The target is Immunity protein 8 from Paenibacillus, possibly a single domain of it, and the binder is an antibody Fv with a heavy and a light chain.

Target sequence: MKFDYCEFENESEQSIEIDMGCRFDDEPDELYVIQIMFHKDGTSLGLKLLFNGLDCKYQFKPEEKSSIIDYILHIVPDTAYKDWFEGSLHL

Starting design: VH: EVQLVESGGGLVKPGGSLRLSCAASGFTLGDYYNNWVRQAPGKGLEWVGRIRSKSSGSPTDYAAPVKGRFTISRDDSKNTLYLQMNSLKSEDTAVYYCTTMEVEGRPPLYKGYWGQGTLVTVSS VL: QSVLTQPPSVSGAPGQRVTISCTGSSSNIGASNGVYWYQQLPGTAPKLIIYGTNKRPSGVPDRFSASKSGPSASLAITGLQAEDEADYYCQSIDTSPGSRDVFGTGTKVTVL

The two are predicted to dock like this:
Amino acid sequence: MKFDYCEFENESEQSIEIDMGCRFDDEPDELYVIQIMFHKDGTSLGLKLLFNGLDCKYQFKPEEKSSIIDYILHIVPDTAYKDWFEGSLHL
Amino acid sequence: EVQLVESGGGLVKPGGSLRLSCAASGFTLGDYYNNWVRQAPGKGLEWVGRIRSKSSGSPTDYAAPVKGRFTISRDDSKNTLYLQMNSLKSEDTAVYYCTTMEVEGRPPLYKGYWGQGTLVTVSS
Amino acid sequence: QSVLTQPPSVSGAPGQRVTISCTGSSSNIGASNGVYWYQQLPGTAPKLIIYGTNKRPSGVPDRFSASKSGPSASLAITGLQAEDEADYYCQSIDTSPGSRDVFGTGTKVTVL
């Protein structure tokens, strides 16, 4: 799983949407979007996989969830949201 | 089994209004993205607009020729998609299809479900 | 008003191969967005025959195949049969701006 981008969208007072462009190793030509809603305390309010803007009924594998968290935690310090996820993220 | 049934088409004069309905059975519309697509007589397919899933907050997007005149909505309690068409023009004459996508796993299916269409004729 | 460009018509004899081109841009097919193909028989609703660029729904014969390269896609029909006579549309999503569907101009396939 490789990530093309990570964008922060649709912020509210208590939550933020994160959109992550990703490609799976067995589908290198297809761009997926991981859409995550986080509460300010780092808990997930929702996790989706989108294909061309459409929801997939997909169950992420544990290693995929770990990769998503690791990427977000790597990016967040360089964003306006560096203080949002104090502690840890949970998917 | 999945079924989409459009209704509400008919003859209308320029400047008039119509509301199209698309009743879904066999699945929940609000779990997926729903689209309106039209086809003028003897012409190709043209995307009209989309309403996103309930979990995404149901935002809408429109094609430029209809933006500001058409409104897409969904009634989740009736499992029905709507297209409100205002300020109708002769170039809006078309068969209108609702389409929705069953997405499951990876890779997903995309726009596998179409209704039969409903004809809208805008003429004096 | 983005549109994907297709040839207006192609033709072939029974048993032959035909291809249909679909040319988009860097904001749709060229953005690695999936390409979808629809078959429309006269007087009927469109039917999905290719999704995710090169995948077939259950029940679509393997003589239908598709691919993409850069901003362009192609549908191939091998072993052409009389029942393949129809209009064919490509479709992608244009991401500039939002997520807007864009259809091809359509190709009539004639079986000689």
């Amino acid at each position: 799983m490789k990530f093309d981008y990570c964008e922060f969208e649709n912020e509210s007072e208590q939550s933020i949407e994160i959109d992550m462009g990703c490609r799976f190793d067995d589908e290198p030509d297809e761009l997926y979007v991981i859409q995550i809603m986080f509460h300010k305390d780092g808990t997930s309010l929702g996790l989706k996989l989108l294909f061309n803007g459409l929801d997939c009924k997909y169950q992420f594998k544990p290693e995929e969830k770990s990769s998503i968290i690791d990427y977000i935690l790597h990016i967040v310090p360089d964003t306006a949201y560096k203080d949002w996820f104090e502690g840890s993220l949970h998917l | 089994e999945v079924q989409l049934v459009e209704s509400g088409g008919g003859l209308v004069k320029p400047g008039g209004s119509l509301r199209l309905s698309c009743a879904a059975s066999g699945f929940t519309l609000g779990d997926y993205y729903n689209n309106w697509v039209r086809q003028a007589p003897g012409k190709g397919l043209e995307w009209v607009g989309r309403i996103r899933s309930k979990s995404s907050g149901s935002p809408t997007d429109y094609a430029a020729p209809v933006k500001g005149r058409f409104t897409i909505s969904r009634d989740d309690s009736k499992n029905t998609l709507y297209l409100q068409m205002n300020s109708l023009k002769s170039e809006d004459t078309a068969v209108y299809y609702c389409t929705t996508m069953e997405v499951e796993g990876r890779p997903p299916l995309y726009k596998g479900y179409w209704g039969q269409g409903t004809l809208v004729t805008v003429s004096s | 008003q983005s549109v994907l460009t297709q040839p207006p018509s192609v033709s072939g004899a029974p048993g032959q191969r035909v291809t249909i081109s679909c040319t988009g841009s860097s904001s749709n097919i060229g953005a690695s967005n999936g390409v979808y193909w629809y078959q429309q028989l006269p007087g009927t609703a469109p039917k999905l025959i290719i999704y995710g660029t090169n995948k077939r729904p259950s029940g679509v014969p393997d003589r239908f195949s598709a691919s993409k390269s850069g901003p362009s896609a192609s549908l191939a029909i091998t072993g052409l049969q009389a029942e393949d006579e129809a209009d064919y549309y490509c479709q992608s999503i244009d991401t500039s701006p939002g997520s807007r569907d864009v259809f091809g101009t359509g190709t009539k396939v004639t079986v000689l």

The site is mostly loops, within target residues 24 to 32 and 48 to 58, and mixes hydrophobic and charged side chains. Numbering runs sequentially along each chain, not by an antibody scheme. Every structure and every gain or loss in binding here is computed, with no experimental confirmation.

The first candidate combines heavy Ser55Phe and heavy Arg106Tyr. The serine hydrogen-bonds to target Lys48, while the arginine packs against target Phe24, Tyr32 and Tyr58 and forms salt bridges with Asp26 and Glu27. The pair is predicted to weaken binding. No reliable pose emerges, and neither mutation can be blamed individually.

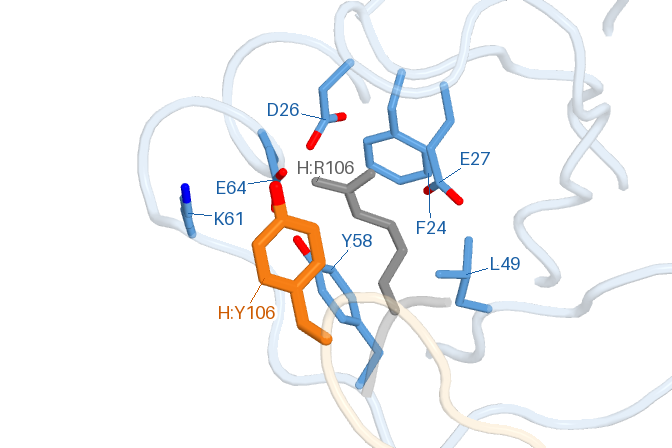
Heavy Arg106Tyr overlaid on the earlier pose near target Phe24, Asp26, Glu27 and Tyr58, with the old side chain gray, the new one orange and target residues blue. Throughout, dashed lines are the polar contacts of just the one model drawn; only those that persist from model to model count as bonds in the text.

Heavy Lys111Pro changes a CDR-H3 residue with no lasting target contact. This candidate is predicted to bind worse, and its placement is uncertain. Proline restricts the backbone and may distort the loop.

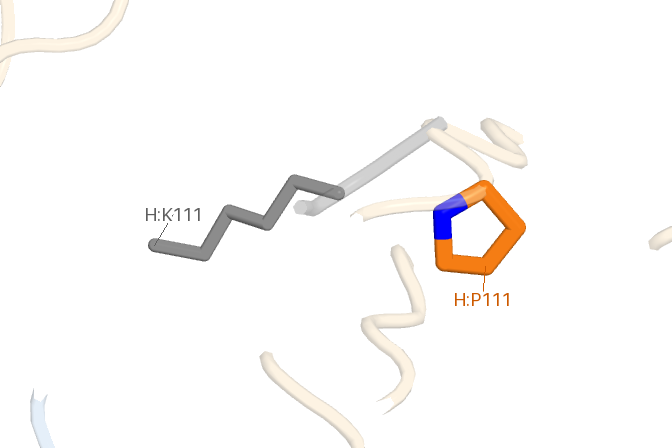
Heavy Lys111Pro overlaid on the earlier pose, with no target residue close enough to draw.

Next door, heavy Tyr110Met replaces a ring that packs against target Leu54. The mutation is predicted to boost binding greatly, giving a new best design so far. Methionine keeps the Leu54 contact, and heavy Arg52 and Ser53 engage target Asp55, although light Tyr36 loses its hydrogen bond to target Asn52. A flexible hydrophobic side chain may let the surrounding loops settle more comfortably.

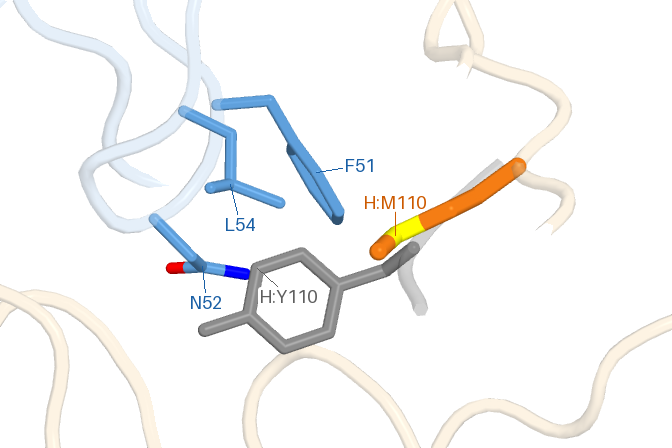
Heavy Tyr110Met with target Phe51, Asn52 and Leu54.

In this design, light Lys55 of CDR-L2 forms a salt bridge with target Glu30 and lies against Phe51. Light Lys55Arg is predicted to diminish binding. Arginine pairs with target Glu27 instead, and it, heavy Val103 and light Tyr51 all lack their former packing on target Phe51. Keeping the charge apparently does not compensate for uncovering that ring.

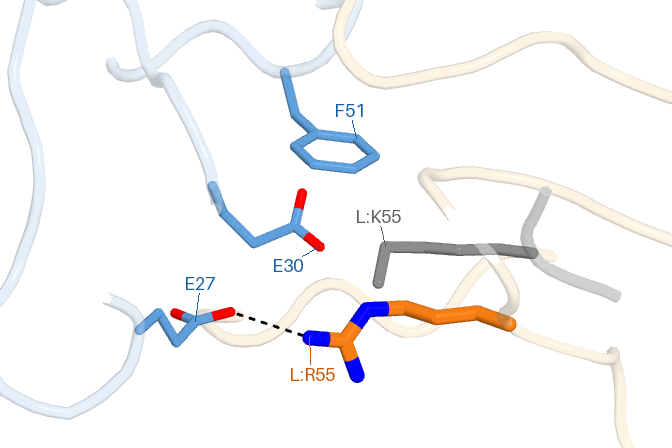
Light Lys55Arg with target Glu27, Glu30 and Phe51.

Light Tyr51Arg and light Gly52Arg come together. The framework tyrosine rests on target Phe51, and the glycine grazes target Asn52. The predicted effect is strongly deleterious, with no dependable pose. Two long, charged side chains may be hard to fit beside a hydrophobic ring, though their effects cannot be separated.

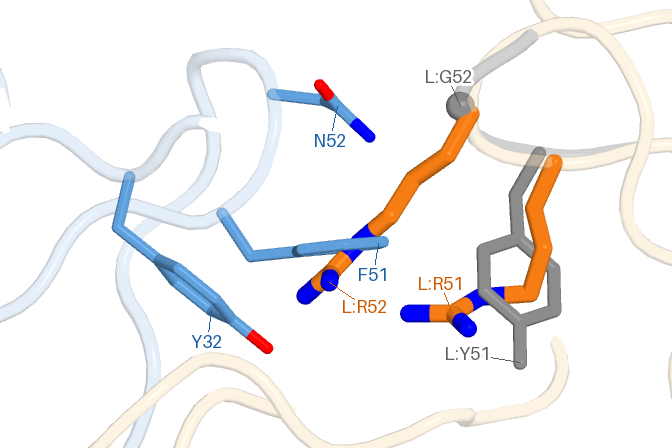
Light Tyr51Arg and Gly52Arg overlaid on the earlier pose near target Tyr32, Phe51 and Asn52.

Another candidate pairs heavy Arg106Val with light Ile93Ser. The arginine lies against target Phe24, Tyr32, Leu49 and Tyr58 and bridges to Asp26 and Glu27; the CDR-L3 isoleucine touches target Leu54. The combination is predicted to bind better and becomes the best design so far, retaining heavy Met110. Valine packs against target Phe24, Glu27, Tyr32 and Tyr58, while the serine makes no consistent contact. The backbone of heavy Gly105 gains a hydrogen bond to target Tyr32, and heavy Ser56 gains one to Lys48. A compact residue may suit the aromatic patch, but this comparison alone cannot assign credit.

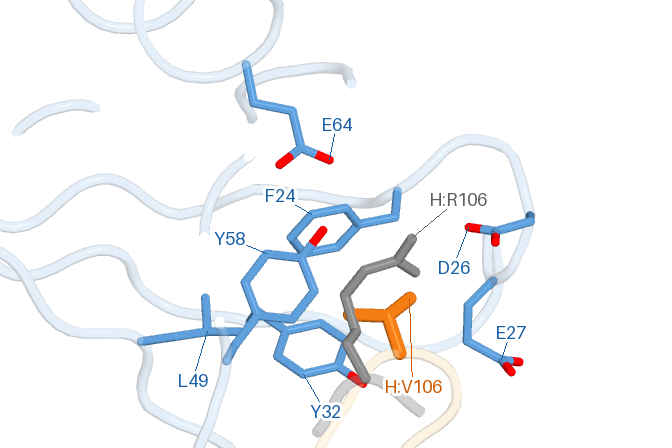
Heavy Arg106Val with target Phe24, Asp26, Glu27, Tyr32 and Tyr58.

Heavy Val106Arg reverses only the mutation on that aromatic patch. It is predicted to weaken binding sharply. Arginine forms salt bridges with target Asp26, Glu27 and Glu64, but also approaches the like-charged Lys61. Its neighbours lose contacts: heavy Val103 with target Phe51, heavy Gly105 with target Tyr32, and heavy Pro108 with target Glu27. This isolates valine's advantage, which probably lies in letting the whole loop seat well.

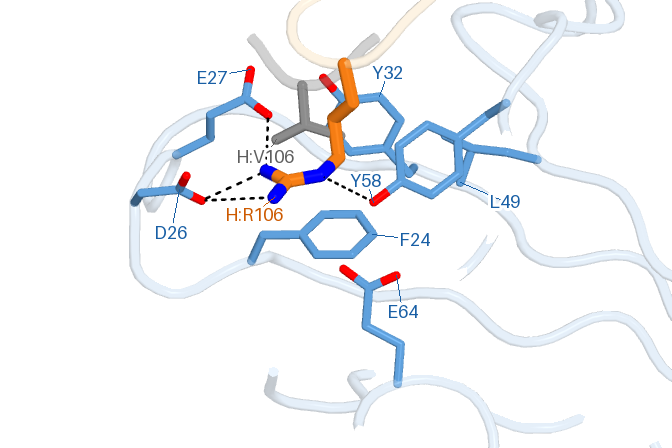
Heavy Val106Arg with target Phe24, Asp26, Glu27, Tyr32, Tyr58 and Glu64.

With heavy Val106 kept, light Asn54Lys alters a CDR-L2 residue that just brushes target Glu30. Much worse binding is predicted. The lysine finds no stable partner, and light Thr53 loses its hydrogen bonds to Glu30, although light Lys55 gains a salt bridge there. The asparagine may help hold the loop in position.

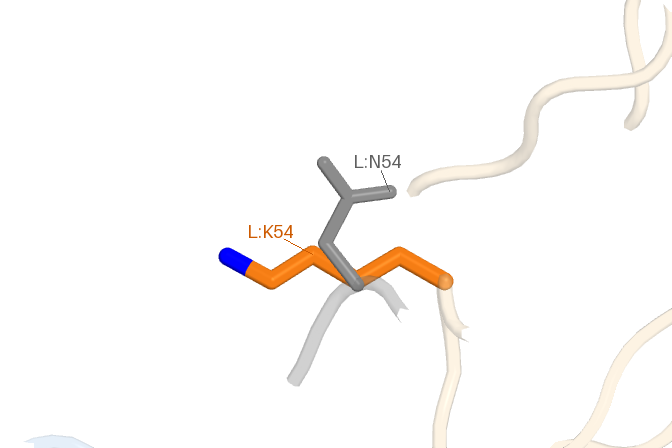
Light Asn54Lys, with no target residue near enough to show.

Light Tyr36Glu replaces a CDR-L1 ring in faint contact with target Asn52 and Leu54. The mutation is predicted to be strongly deleterious. Glutamate hydrogen-bonds to Asn52, yet light Tyr51 leaves target Phe51, and heavy Gly105 and Pro108 lose contacts. Placing a charge near a hydrophobic surface may cost more than the hydrogen bond returns.

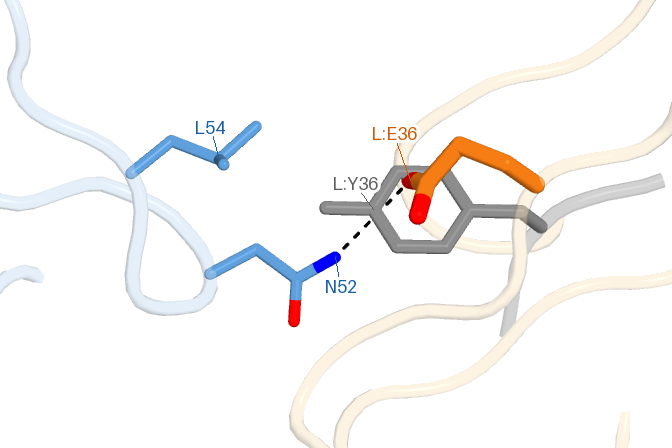
Light Tyr36Glu with target Asn52 and Leu54.

In the same loop, light Gly34Asp adds a side chain where glycine skims target Asn52. This candidate is predicted to bind far worse and cannot be placed with confidence. Limited room or a need for glycine's backbone freedom could explain it.

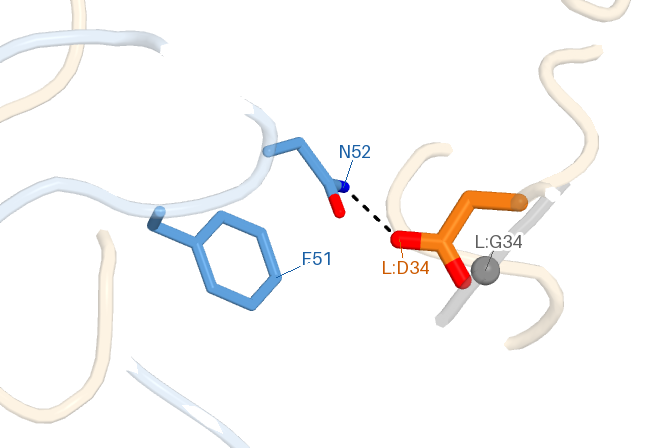
Light Gly34Asp with target Phe51 and Asn52.

Heavy Ser53Lys changes a CDR-H2 serine that hydrogen-bonds to target Asp55. It is predicted to diminish binding. The lysine forms no salt bridge with Asp55 and instead sits near target Lys48, so repulsion and the lost hydrogen bond are likely causes.

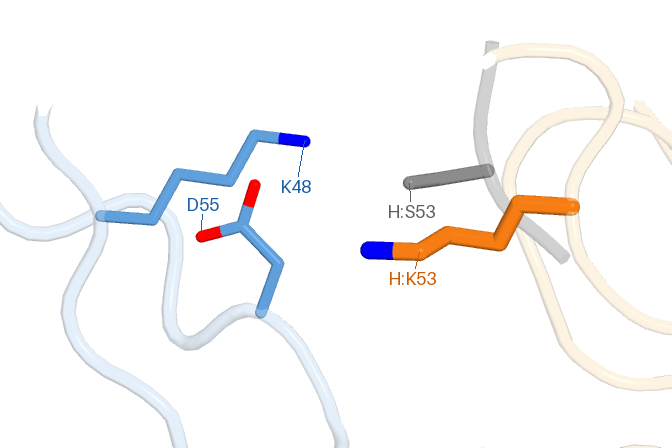
Heavy Ser53Lys with target Lys48 and Asp55.

Heavy Val103Met lengthens a CDR-H3 residue that packs against target Phe51 and Cys56 and shares a backbone hydrogen bond with Lys57. A large drop in binding is predicted, and no convincing pose results. Valine's short, branched shape may both fit the space and favor the extended backbone needed for this pairing.

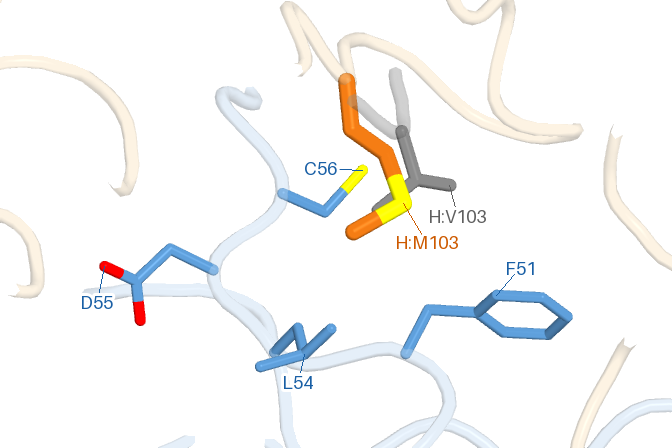
Heavy Val103Met with target Phe51, Leu54, Asp55 and Cys56.

Light Gly52Tyr puts a ring where glycine only lightly meets target Glu30, Phe51 and Asn52. It is predicted to weaken binding considerably. Tyrosine packs against all three and hydrogen-bonds to Glu30, but light Tyr51 loses target Phe51, and heavy Gly105 and Pro108 again lose contacts. As may also happen with arginine here, the added bulk seems to disturb the existing fit.

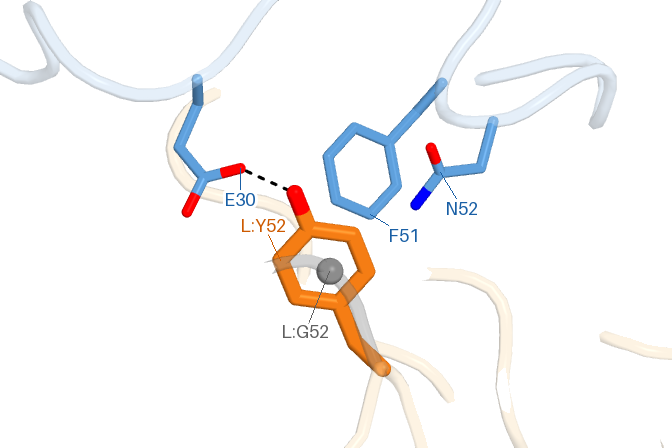
Light Gly52Tyr with target Glu30, Phe51 and Asn52.

Light Tyr51His and light Asn54Thr together alter the ring resting on target Phe51 and the residue brushing target Glu30. The candidate is predicted to bind much worse. Neither new residue holds a contact, and heavy Val103 also leaves Phe51. Lost packing on that ring is a plausible cause, though either mutation could be responsible.

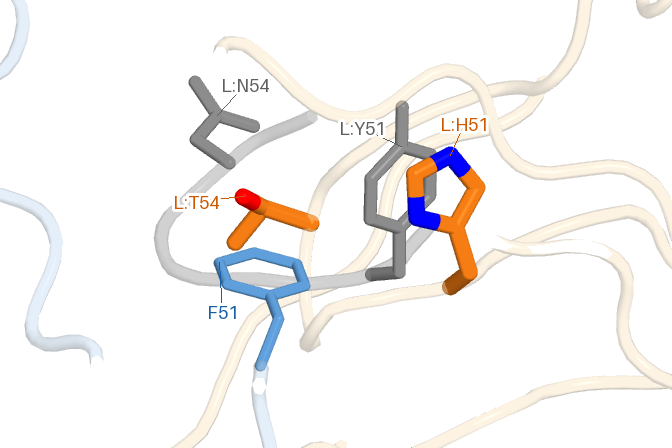
Light Tyr51His and Asn54Thr with target Phe51.

Heavy Ser58Gly accompanies heavy Val106Arg in the next candidate. The CDR-H2 serine has no regular target contact, while the valine sits against target Phe24, Glu27, Tyr32 and Tyr58. This pair is predicted to be strongly deleterious. Glycine makes no steady contact, and arginine bridges to target Asp26 and Glu27 while heavy Val103, Gly105 and Pro108 lose the same contacts as with arginine alone. The arginine is probably enough to explain the result.

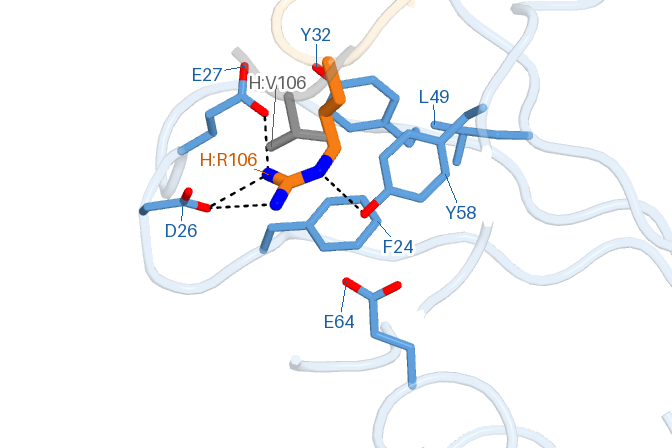
Heavy Val106Arg with target Phe24, Asp26, Glu27, Tyr32 and Tyr58.

The best design overall carries heavy Tyr110Met, heavy Arg106Val and light Ile93Ser. It is predicted to bind far better than the starting design, with moderate confidence in the modelled interface.

Final design: VH: EVQLVESGGGLVKPGGSLRLSCAASGFTLGDYYNNWVRQAPGKGLEWVGRIRSKSSGSPTDYAAPVKGRFTISRDDSKNTLYLQMNSLKSEDTAVYYCTTMEVEGVPPLMKGYWGQGTLVTVSS VL: QSVLTQPPSVSGAPGQRVTISCTGSSSNIGASNGVYWYQQLPGTAPKLIIYGTNKRPSGVPDRFSASKSGPSASLAITGLQAEDEADYYCQSSDTSPGSRDVFGTGTKVTVL

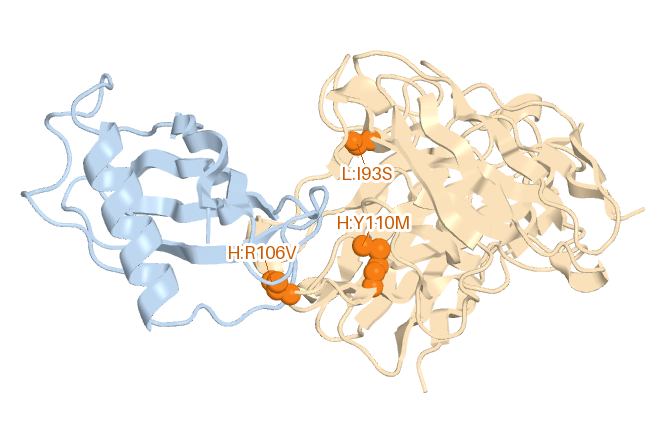
The final complex, with the target pale blue, the binder pale orange and side chains that differ from the start as orange spheres.

The predictions favor an interface carried by compact or flexible hydrophobic residues in CDR-H3. Heavy Val106 suits the patch formed by target Phe24, Tyr32 and Tyr58. Heavy Val103, Pro108 and Met110, together with light Tyr51, cover target Phe51, while heavy Tyr33 and Met101 meet target Leu54. The backbones of heavy Val103 and Gly105 pair with target Lys57.

Around this core, the predictions favor small polar residues, heavy Ser53, Ser55 and Ser56, facing target Lys48 and Asp55, and light Thr53 and Lys55 facing target Glu27 and Glu30. They also favor keeping light Gly34, Tyr36, Gly52 and Asn54, despite their slight direct contact. They disfavor arginine at heavy 106, a longer side chain at heavy 103, proline at heavy 111, positive charge beside target Lys48, and new polar contacts that come at the expense of packing on target Phe51.